User: The target is an ANTAR domain-containing protein.

Target sequence: MDDTLNGTRAGTAVHSVPARGRLLDRIGELQTEIGQLEEAIVSHAVIDQAIDVIISLGGLRPDQGFGVLREVSQHTNTKLRQVCEQIVGWVQGGELSDEVRSALGRALIAPRSS

Starting nanobody, numbered sequentially along the chain: AVQLQASGGGFVQPGGSLRLSCAASGFTFSDSGMGWFRQAPGKEREFVSYIVDILRFTYYADSVKGRFTISRDNSKNTVYLQMNSLRAEDTATYYCAKARGLAGVAAEGRYDYWGQGTQVTVSS

This is the structural model for those sequences.
Amino acid sequence: MDDTLNGTRAGTAVHSVPARGRLLDRIGELQTEIGQLEEAIVSHAVIDQAIDVIISLGGLRPDQGFGVLREVSQHTNTKLRQVCEQIVGWVQGGELSDEVRSALGRALIAPRSS
Amino acid sequence: AVQLQASGGGFVQPGGSLRLSCAASGFTFSDSGMGWFRQAPGKEREFVSYIVDILRFTYYADSVKGRFTISRDNSKNTVYLQMNSLRAEDTATYYCAKARGLAGVAAEGRYDYWGQGTQVTVSS
């Protein structure tokens, strides 16, 4: 806790020590929340990019494209973000794993109602 | 103009084999998904098989799985359907078609161009 091991000479201000400790705890909580929100934003961006790939290739609406990606994730037991990263990487010249490729092909076979 | 020409149909005994061809022109063949459908008299047109190269993916209706093989030769702009172990119920006009996109390709409404068809008749 104390950054000032040797030099703390501040007197006991009425609000300084316990209020400062609570403030530092709150800053840490907010920093954690900001990090979690930033991860969610990055996650949504790659998911949106993968949806755009799927709807362009499949001639689908965006909600149908998400349904394809979720189906691939479920059948491959692969996190949705990881499926989406593979798809975005694939259109940039990378490869799909054999599991994702096969699941994607099968997910695109049946017509989608919504 | 997009053109699809199916050929290779004919008469064959049960248990026999035929190979259908579908020559394509007027579009970028290697980018397109291709399907085979068939229609018996008095019945709805039904999905048979599908191939798309960018996913290295083929798919078959349950009724033909294990007996039919779809393939393509991009150097000849041709898709093939090898039909083995033919049965009387395989008698139909077979159509090749070009898919509009990659999704819903078991449904005939997802195909924007169709060949004229080739007759396959399986009888004793």
């Amino acid at each position: 806790m104390d950054d000032t091991l040797n030099g703390t000479r501040a007197g006991t201000a009425v609000h300084s020590v316990p209020a400062r400790g609570r403030l530092l705890d709150r800053i840490g909580e907010l920093q954690t929340e900001i990090g979690q929100l930033e991860e969610a934003i990055v996650s949504h961006a790659v998911i949106d990019q993968a949806i755009d790939v799927i709807i362009s290739l499949g001639g689908l609406r965006p909600d149908q494209g998400f349904g394809v990606l979720r189906e691939v994730s479920q059948h491959t037991n692969t996190k949705l973000r990881q499926v989406c990263e593979q798809i975005v990487g694939w259109v940039q010249g990378g490869e799909l794993s054999d599991e994702v490729r096969s699941a994607l092909g099968r997910a695109l076979i049946a017509p989608r109602s919504s | 103009a997009v053109q699809l020409q199916a050929s290779g149909g004919g008469f064959v005994q049960p248990g026999g084999s035929l190979r259908l061809s579908c020559a394509a022109s007027g579009f970028t063949f290697s980018d397109s998904g291709m399907g085979w459908f068939r229609q018996a008299p008095g019945k709805e047109r039904e999905f048979v098989s599908y191939i798309v190269d960018i996913l290295r993916f083929t798919y078959y209706a349950d009724s033909v799985k294990g007996r039919f093989t779809i393939s393509r030769d991009n150097s000849k702009n041709t898709v093939y359907l090898q039909m083995n172990s033919l049965r009387a119920e395989d008698t139909a006009t077979y159509y090749c078609a070009k898919a509009r996109g990659l999704a819903g390709v078991a449904a005939e409404g997802r195909y924007d161009y169709w060949g004229q068809g080739t007759q396959v008749t399986v009888s004793s």

Reply: All structures and effects on binding here are computational predictions, not measurements.

User: Round one is Phe57Tyr, at a binder ring resting on target Gly105, Arg106 and Ile109. Good idea or bad idea?

Reply: Bad idea; predicted binding drops. Tyr57 keeps those contacts and hydrogen-bonds to the target's Arg106 backbone, but binder Val105 and Ala106 lose their backbone bonds to target Ile109, which may outweigh the gain.

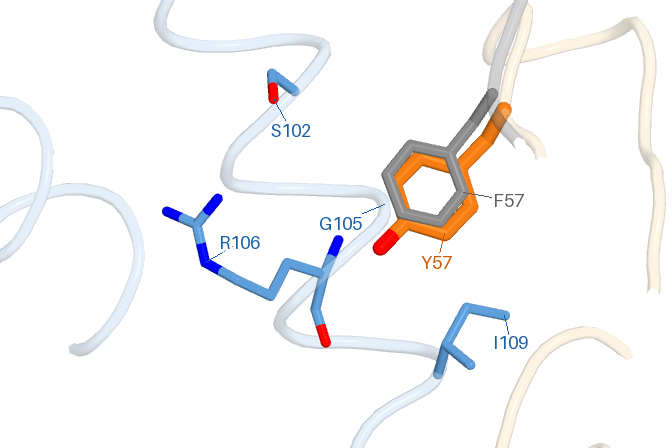
Phe57Tyr near target Gly105, Arg106 and Ile109, with the old side chain gray, the new orange and the target blue. Here and below, any dashes link polar atoms that lie close in one sampled model; a bond that most other predictions lack is treated as absent in the text.

User: Characterise the effect of Phe57Trp, at that same CDR2 contact.

Reply: Very unfavourable: modelled binding suffers badly. No reliable pose emerges; perhaps the double ring is too large to fit against the target helix.

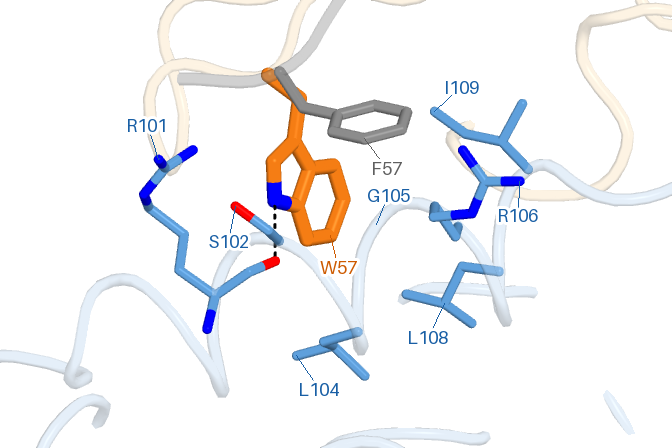
Phe57Trp beside target Gly105, Arg106 and Ile109.

User: Verdict on Leu55Asn with Ala103Gln? Leu55 touches target Trp90 and Leu104; Ala103 touches target Gly58 and Leu60.

Reply: Severely detrimental in the prediction, with no dependable placement. Both mutations put polar amides into largely nonpolar contacts, so either could be responsible.

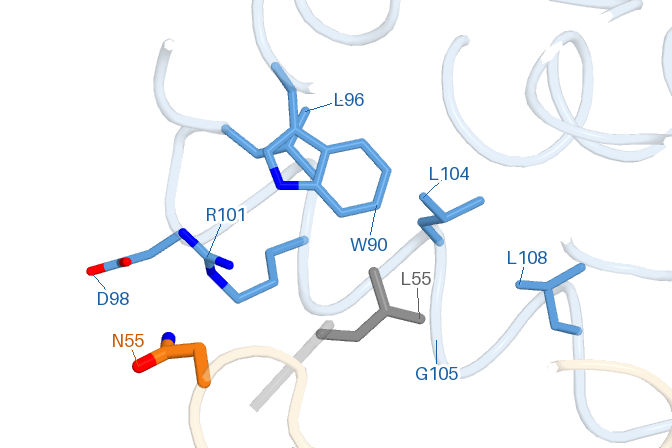
Leu55Asn overlaid on the earlier pose, near target Trp90 and Leu104.

User: Binder Ile54 leans on target Trp90. Is the Ile54Phe variant a weaker or stronger partner?

Reply: Far weaker, the predictions suggest. The pose becomes uncertain, possibly because a rigid ring cannot fit where the smaller, branched isoleucine does.

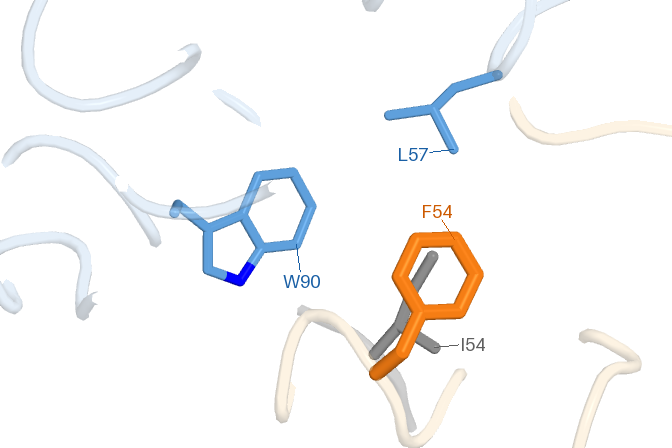
Ile54Phe near target Leu57 and Trp90.

User: What consequence does Asp31Lys have? This CDR1 aspartate has no lasting target contact.

Reply: Predicted binding becomes stronger, and this replaces the starting design as the baseline. Lys31 makes no stable contact either. Binder Ala103 gains target Leu108, and binder Gly104 gains a backbone bond to target Ile109, while binder Val105 and Ala106 lose contacts there. These distant shifts do not clearly explain the gain.

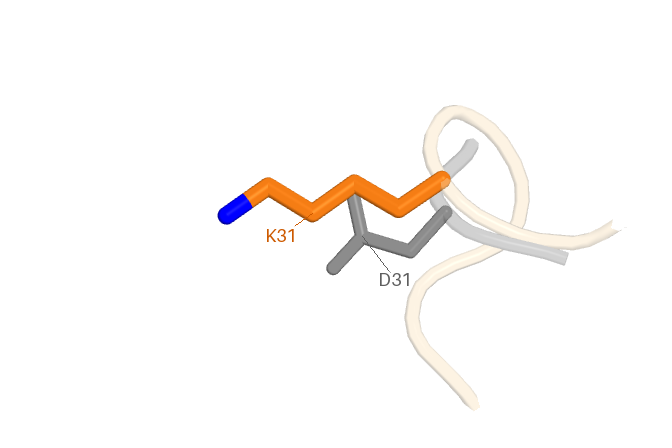
Asp31Lys, with no target residue near enough to draw.

User: Binder Leu102 touches target Leu57 and shares a backbone hydrogen bond with it. Is Leu102Phe worth synthesizing for tighter binding?

Reply: No, it is expected to bind much worse. No convincing complex forms, suggesting that this CDR3 site lacks room for a ring.

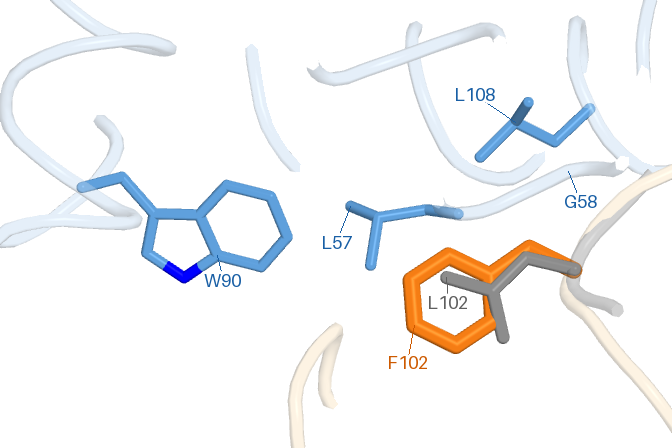
Leu102Phe among target Leu57, Trp90 and Leu108.

User: Binder Arg110 hydrogen-bonds to the backbone of target Gly58. Arg110Gly: good idea or bad idea?

Reply: Neither, really. Computed binding holds steady, and the baseline stays. The bond disappears, though new contacts, including binder Val105 against target Ile109, may compensate.

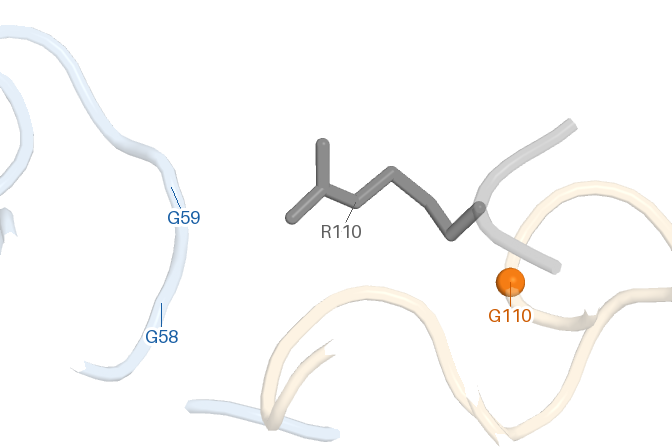
Arg110Gly beside target Gly58 and Gly59.

User: Characterise the effect of Ala106Val, where the alanine only grazes target Ile109.

Reply: Neutral: predicted binding is essentially unaltered, so valine is not kept. It reaches target Ile109 and Pro111, but binder Ala103 loses target Leu108, perhaps an even trade.

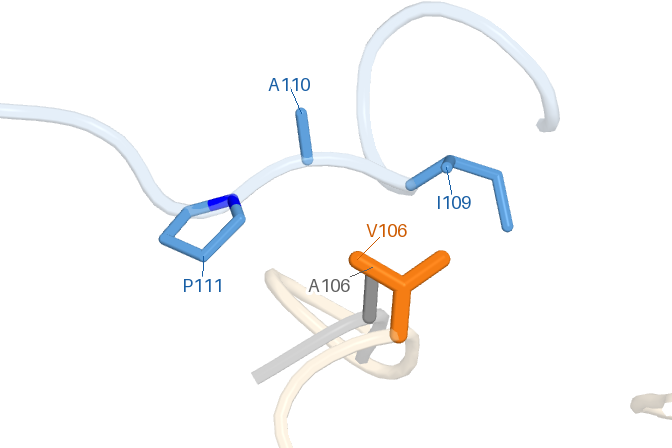
Ala106Val near target Ile109 and Pro111.

User: Verdict on Gly104Gln with Ala106Leu? Gly104 makes backbone hydrogen bonds with target Leu108 and Ile109, and Ala106 brushes the latter.

Reply: Beneficial, as modelled; both join Lys31 in the baseline. Gln104 keeps only the Leu108 bond but lies against target Leu60 and Arg112. Leu106 still just skims target Ile109, which binder Tyr50 and Val105 now contact. Glutamine's added surface may help, but this round cannot separate the mutations.

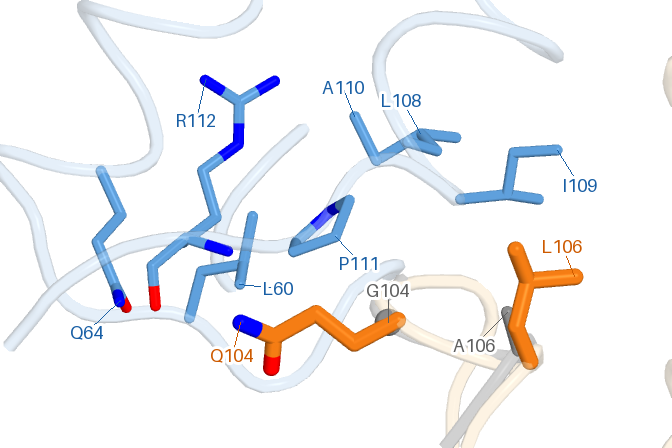
Gly104Gln and Ala106Leu with target Leu60, Leu108, Ile109 and Arg112.

User: Is Phe57Leu with Gln104Glu a weaker or stronger partner? Phe57 covers target Gly105, Arg106 and Ile109; Gln104 meets target Leu60, Leu108 and Arg112.

Reply: Apparently neither, by prediction, so the baseline stands. The leucine loses target Arg106. Glu104 exchanges target Arg112 for Pro111 and hydrogen-bonds to target Gln64. Both mutations may be tolerated, or their effects may cancel.

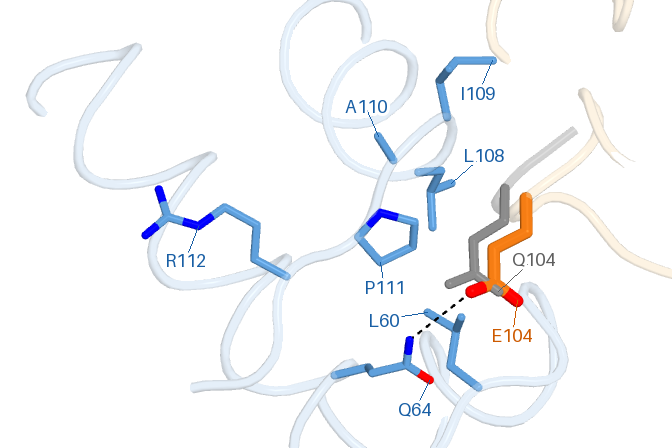
Gln104Glu near target Leu60, Gln64, Pro111 and Arg112.

User: What consequence does Ala103Thr have? The alanine nestles against target Gly58, Leu60 and Leu108.

Reply: Modelled binding becomes weaker. Thr103 keeps those neighbours and hydrogen-bonds to the Gly58 backbone, and binder Arg56 gains a salt bridge to target Glu95. However, binder Leu102 and Arg110 lose their bonds to target Leu57 and Gly58, suggesting that the extra bulk displaces the loop.

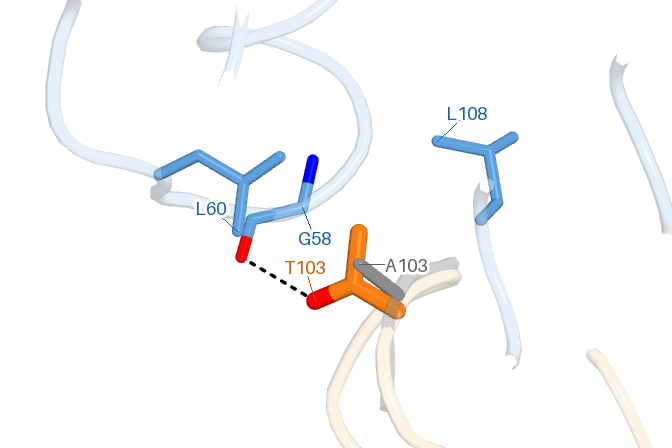
Ala103Thr among target Gly58, Leu60 and Leu108.

User: Is Ile54Asp with Arg56Lys worth synthesizing? Ile54 touches target Trp90. Arg56 forms a salt bridge with target Asp98, and contacts target Arg101, with a backbone hydrogen bond, despite their like charges.

Reply: No, predicted binding is far worse, with no trustworthy pose. Lysine preserves the positive charge, so placing aspartate at a hydrophobic contact seems the likelier cause, though neither mutation is tested alone.

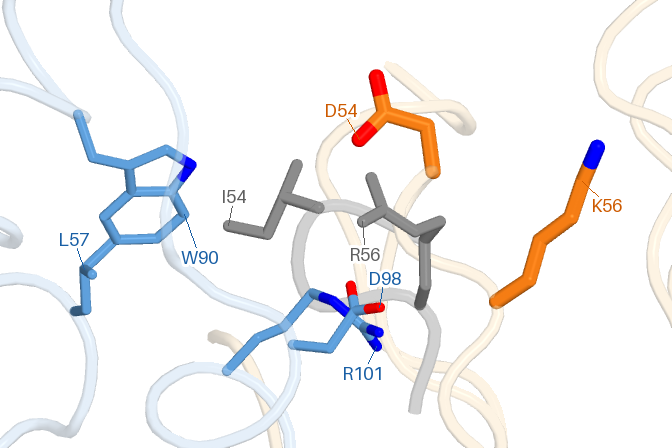
Ile54Asp and Arg56Lys overlaid on the earlier pose, near target Trp90, Asp98 and Arg101.

User: Back to the binder arginine bonded to target Gly58. Arg110Ser: good idea or bad idea?

Reply: Neither; expected affinity holds steady, and the baseline keeps arginine. Ser110 has no persistent target contact. Together with the glycine result, this suggests that the bond is dispensable.

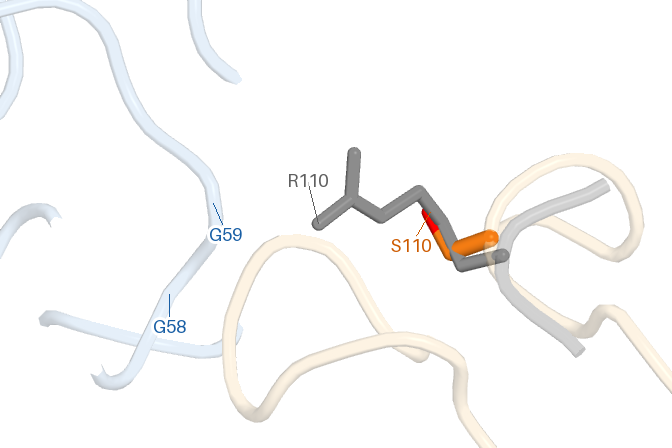
Arg110Ser beside target Gly58 and Gly59.

User: Characterise the effect of Gly101Tyr. The glycine scarcely reaches target Leu57 and Gly58.

Reply: Favourable: computed binding improves, and Tyr101 enters the baseline. It lies across target Leu57, Gly58 and Gly59, where a helix ends. Glycines leave the backbone exposed, probably offering a good surface for a flat ring.

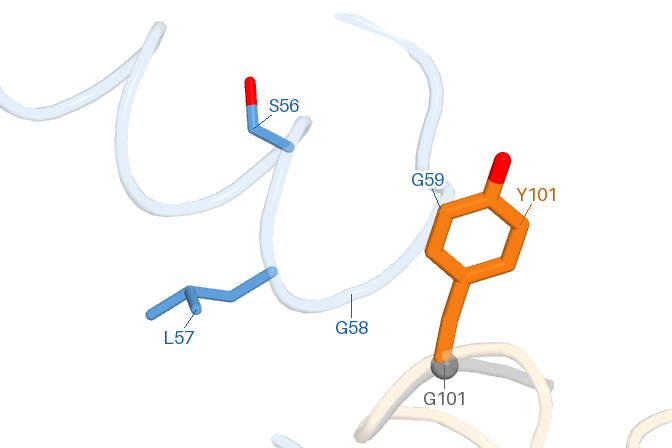
Gly101Tyr near target Leu57, Gly58 and Gly59.

User: Verdict on Ala103Phe with Gln104Met? Both current residues meet target Leu60 and Leu108; the alanine also touches target Gly58, and the glutamine target Arg112.

Reply: Detrimental, according to the prediction. Phe103 sits against target Leu57 and Leu108, and Met104 spreads onto target Gly58, Ala110 and Pro111. Binder Tyr101 and Leu102 lose their packing against target Leu57. The new ring may crowd them out, although methionine could share the blame.

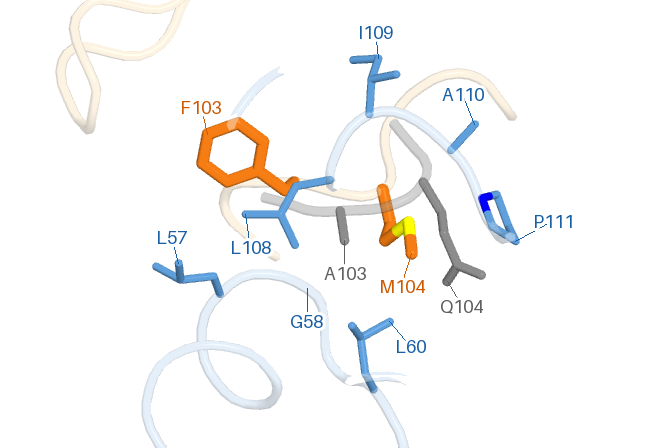
Ala103Phe and Gln104Met with target Leu57, Gly58, Leu60 and Leu108.

User: With Tyr101 present, binder Ala103 still touches target Gly58, Leu60 and Leu108. Does Ala103Thr now make a weaker or stronger partner?

Reply: Weaker again, it appears from the modelling. Threonine again bonds to target Gly58 as binder Arg110 lets go, and binder Gln104 loses target Leu60 and Arg112. Anything larger than alanine here seems to disturb its neighbours.

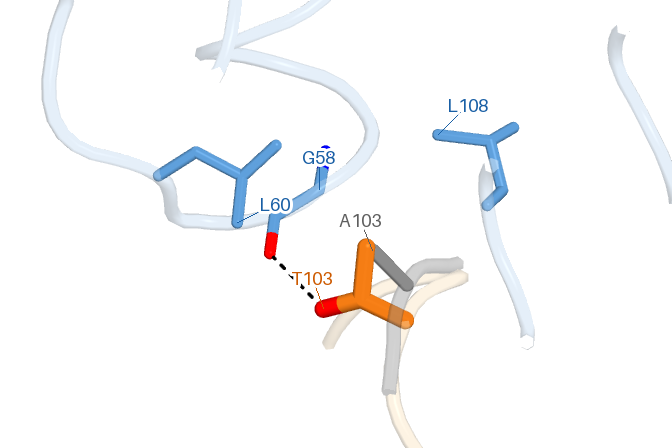
Ala103Thr beside target Gly58, Leu60 and Leu108.

User: What consequence does Gly109Asp have? This CDR3 glycine makes no consistent target contact.

Reply: Essentially none; predicted binding is unchanged, as is the baseline. Asp109 also stays clear of the target, which probably explains the tolerance.

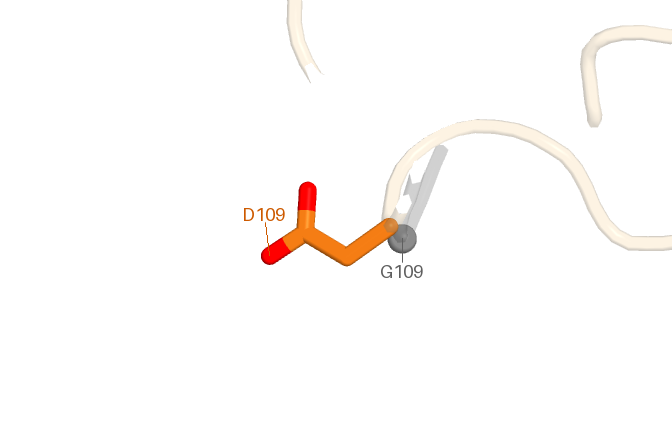
Gly109Asp, with no target residue within drawing range.

User: Is Gln104Tyr worth synthesizing? The glutamine contacts target Leu60 and Arg112, with a backbone bond to target Leu108.

Reply: Probably not; modelled binding looks unchanged, so glutamine stays. Tyr104 retains target Leu60 and the backbone bond, trades Arg112 for Pro111, and hydrogen-bonds to target Gln64. The site seems to accommodate quite different side chains.

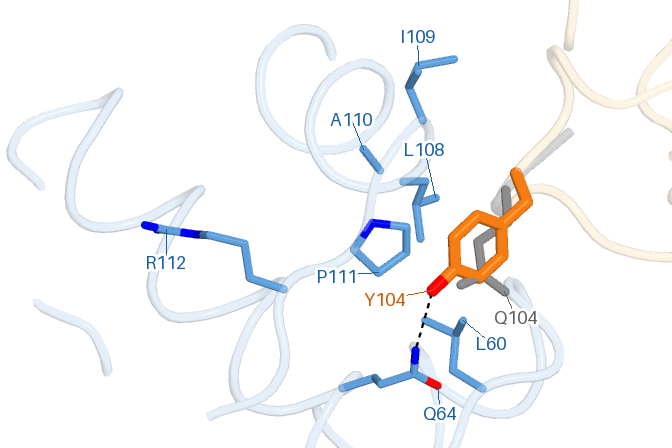
Gln104Tyr near target Leu60, Gln64, Leu108 and Pro111.

User: Leu55Asp with Tyr101Gly: good idea or bad idea? Leu55 sits against target Trp90, Arg101 and Leu104; Tyr101 covers target Leu57 through Gly59.

Reply: Bad idea; predicted binding drops sharply, leaving the pose unresolved. Removing tyrosine undoes an earlier gain, and burying a charge beside target Trp90 probably adds to the cost.

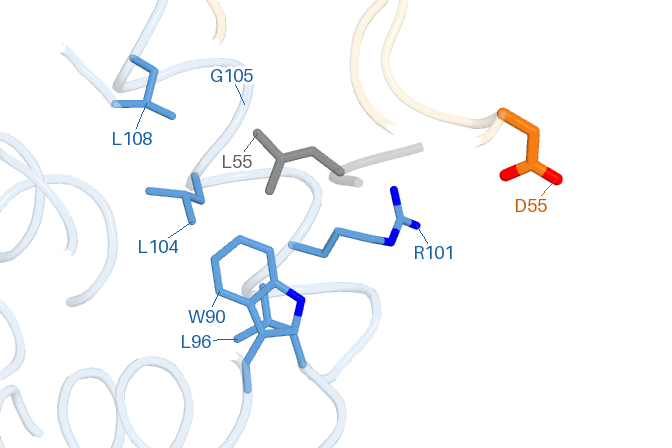
Leu55Asp overlaid on the earlier pose, near target Trp90, Arg101 and Leu104.

User: Which design is best overall?

Reply: The one carrying Asp31Lys, Gly101Tyr, Gly104Gln and Ala106Leu. It is predicted to bind far better than the start, with a confidently modelled interface.

Its sequence: AVQLQASGGGFVQPGGSLRLSCAASGFTFSKSGMGWFRQAPGKEREFVSYIVDILRFTYYADSVKGRFTISRDNSKNTVYLQMNSLRAEDTATYYCAKARYLAQVLAEGRYDYWGQGTQVTVSS

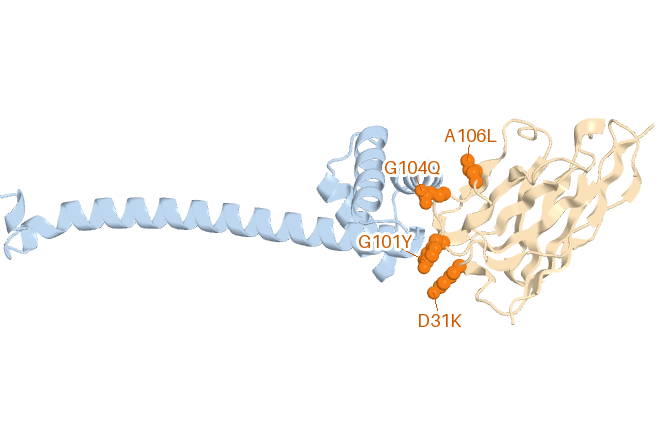
The final complex, with the target pale blue, the binder pale orange and the mutated side chains as orange spheres.

User: What does this target want from a binder?

Reply: The predictions favour closely fitted hydrophobic contacts from two loops. In CDR2, that means aliphatic Ile54 and Leu55 on target Trp90, Phe57 along the helix bearing target Gly105 and Ile109, and Tyr50 and Tyr59 also against Ile109. Binder Arg56 supplies a positive partner for target Asp98.

In CDR3, they favour aromatic Tyr101 over target Leu57 through Gly59, leucine at 102 and a small alanine at 103, with backbone bonds from binder 102 and 104 to target Leu57 and Leu108. Position 104 accepts glutamine or tyrosine against target Leu60, while nonpolar Val105 and Leu106 meet target Ile109. Binder positions 109 and 110 look tolerant, and lysine is preferred to aspartate at 31 for unclear reasons.

The predictions argue against phenylalanine at binder 54 or 102, rings larger than phenylalanine at 57, and extra bulk at 103, even when it adds a hydrogen bond. Polar residues at 54 and 55 also look risky, though that evidence comes only from paired mutations.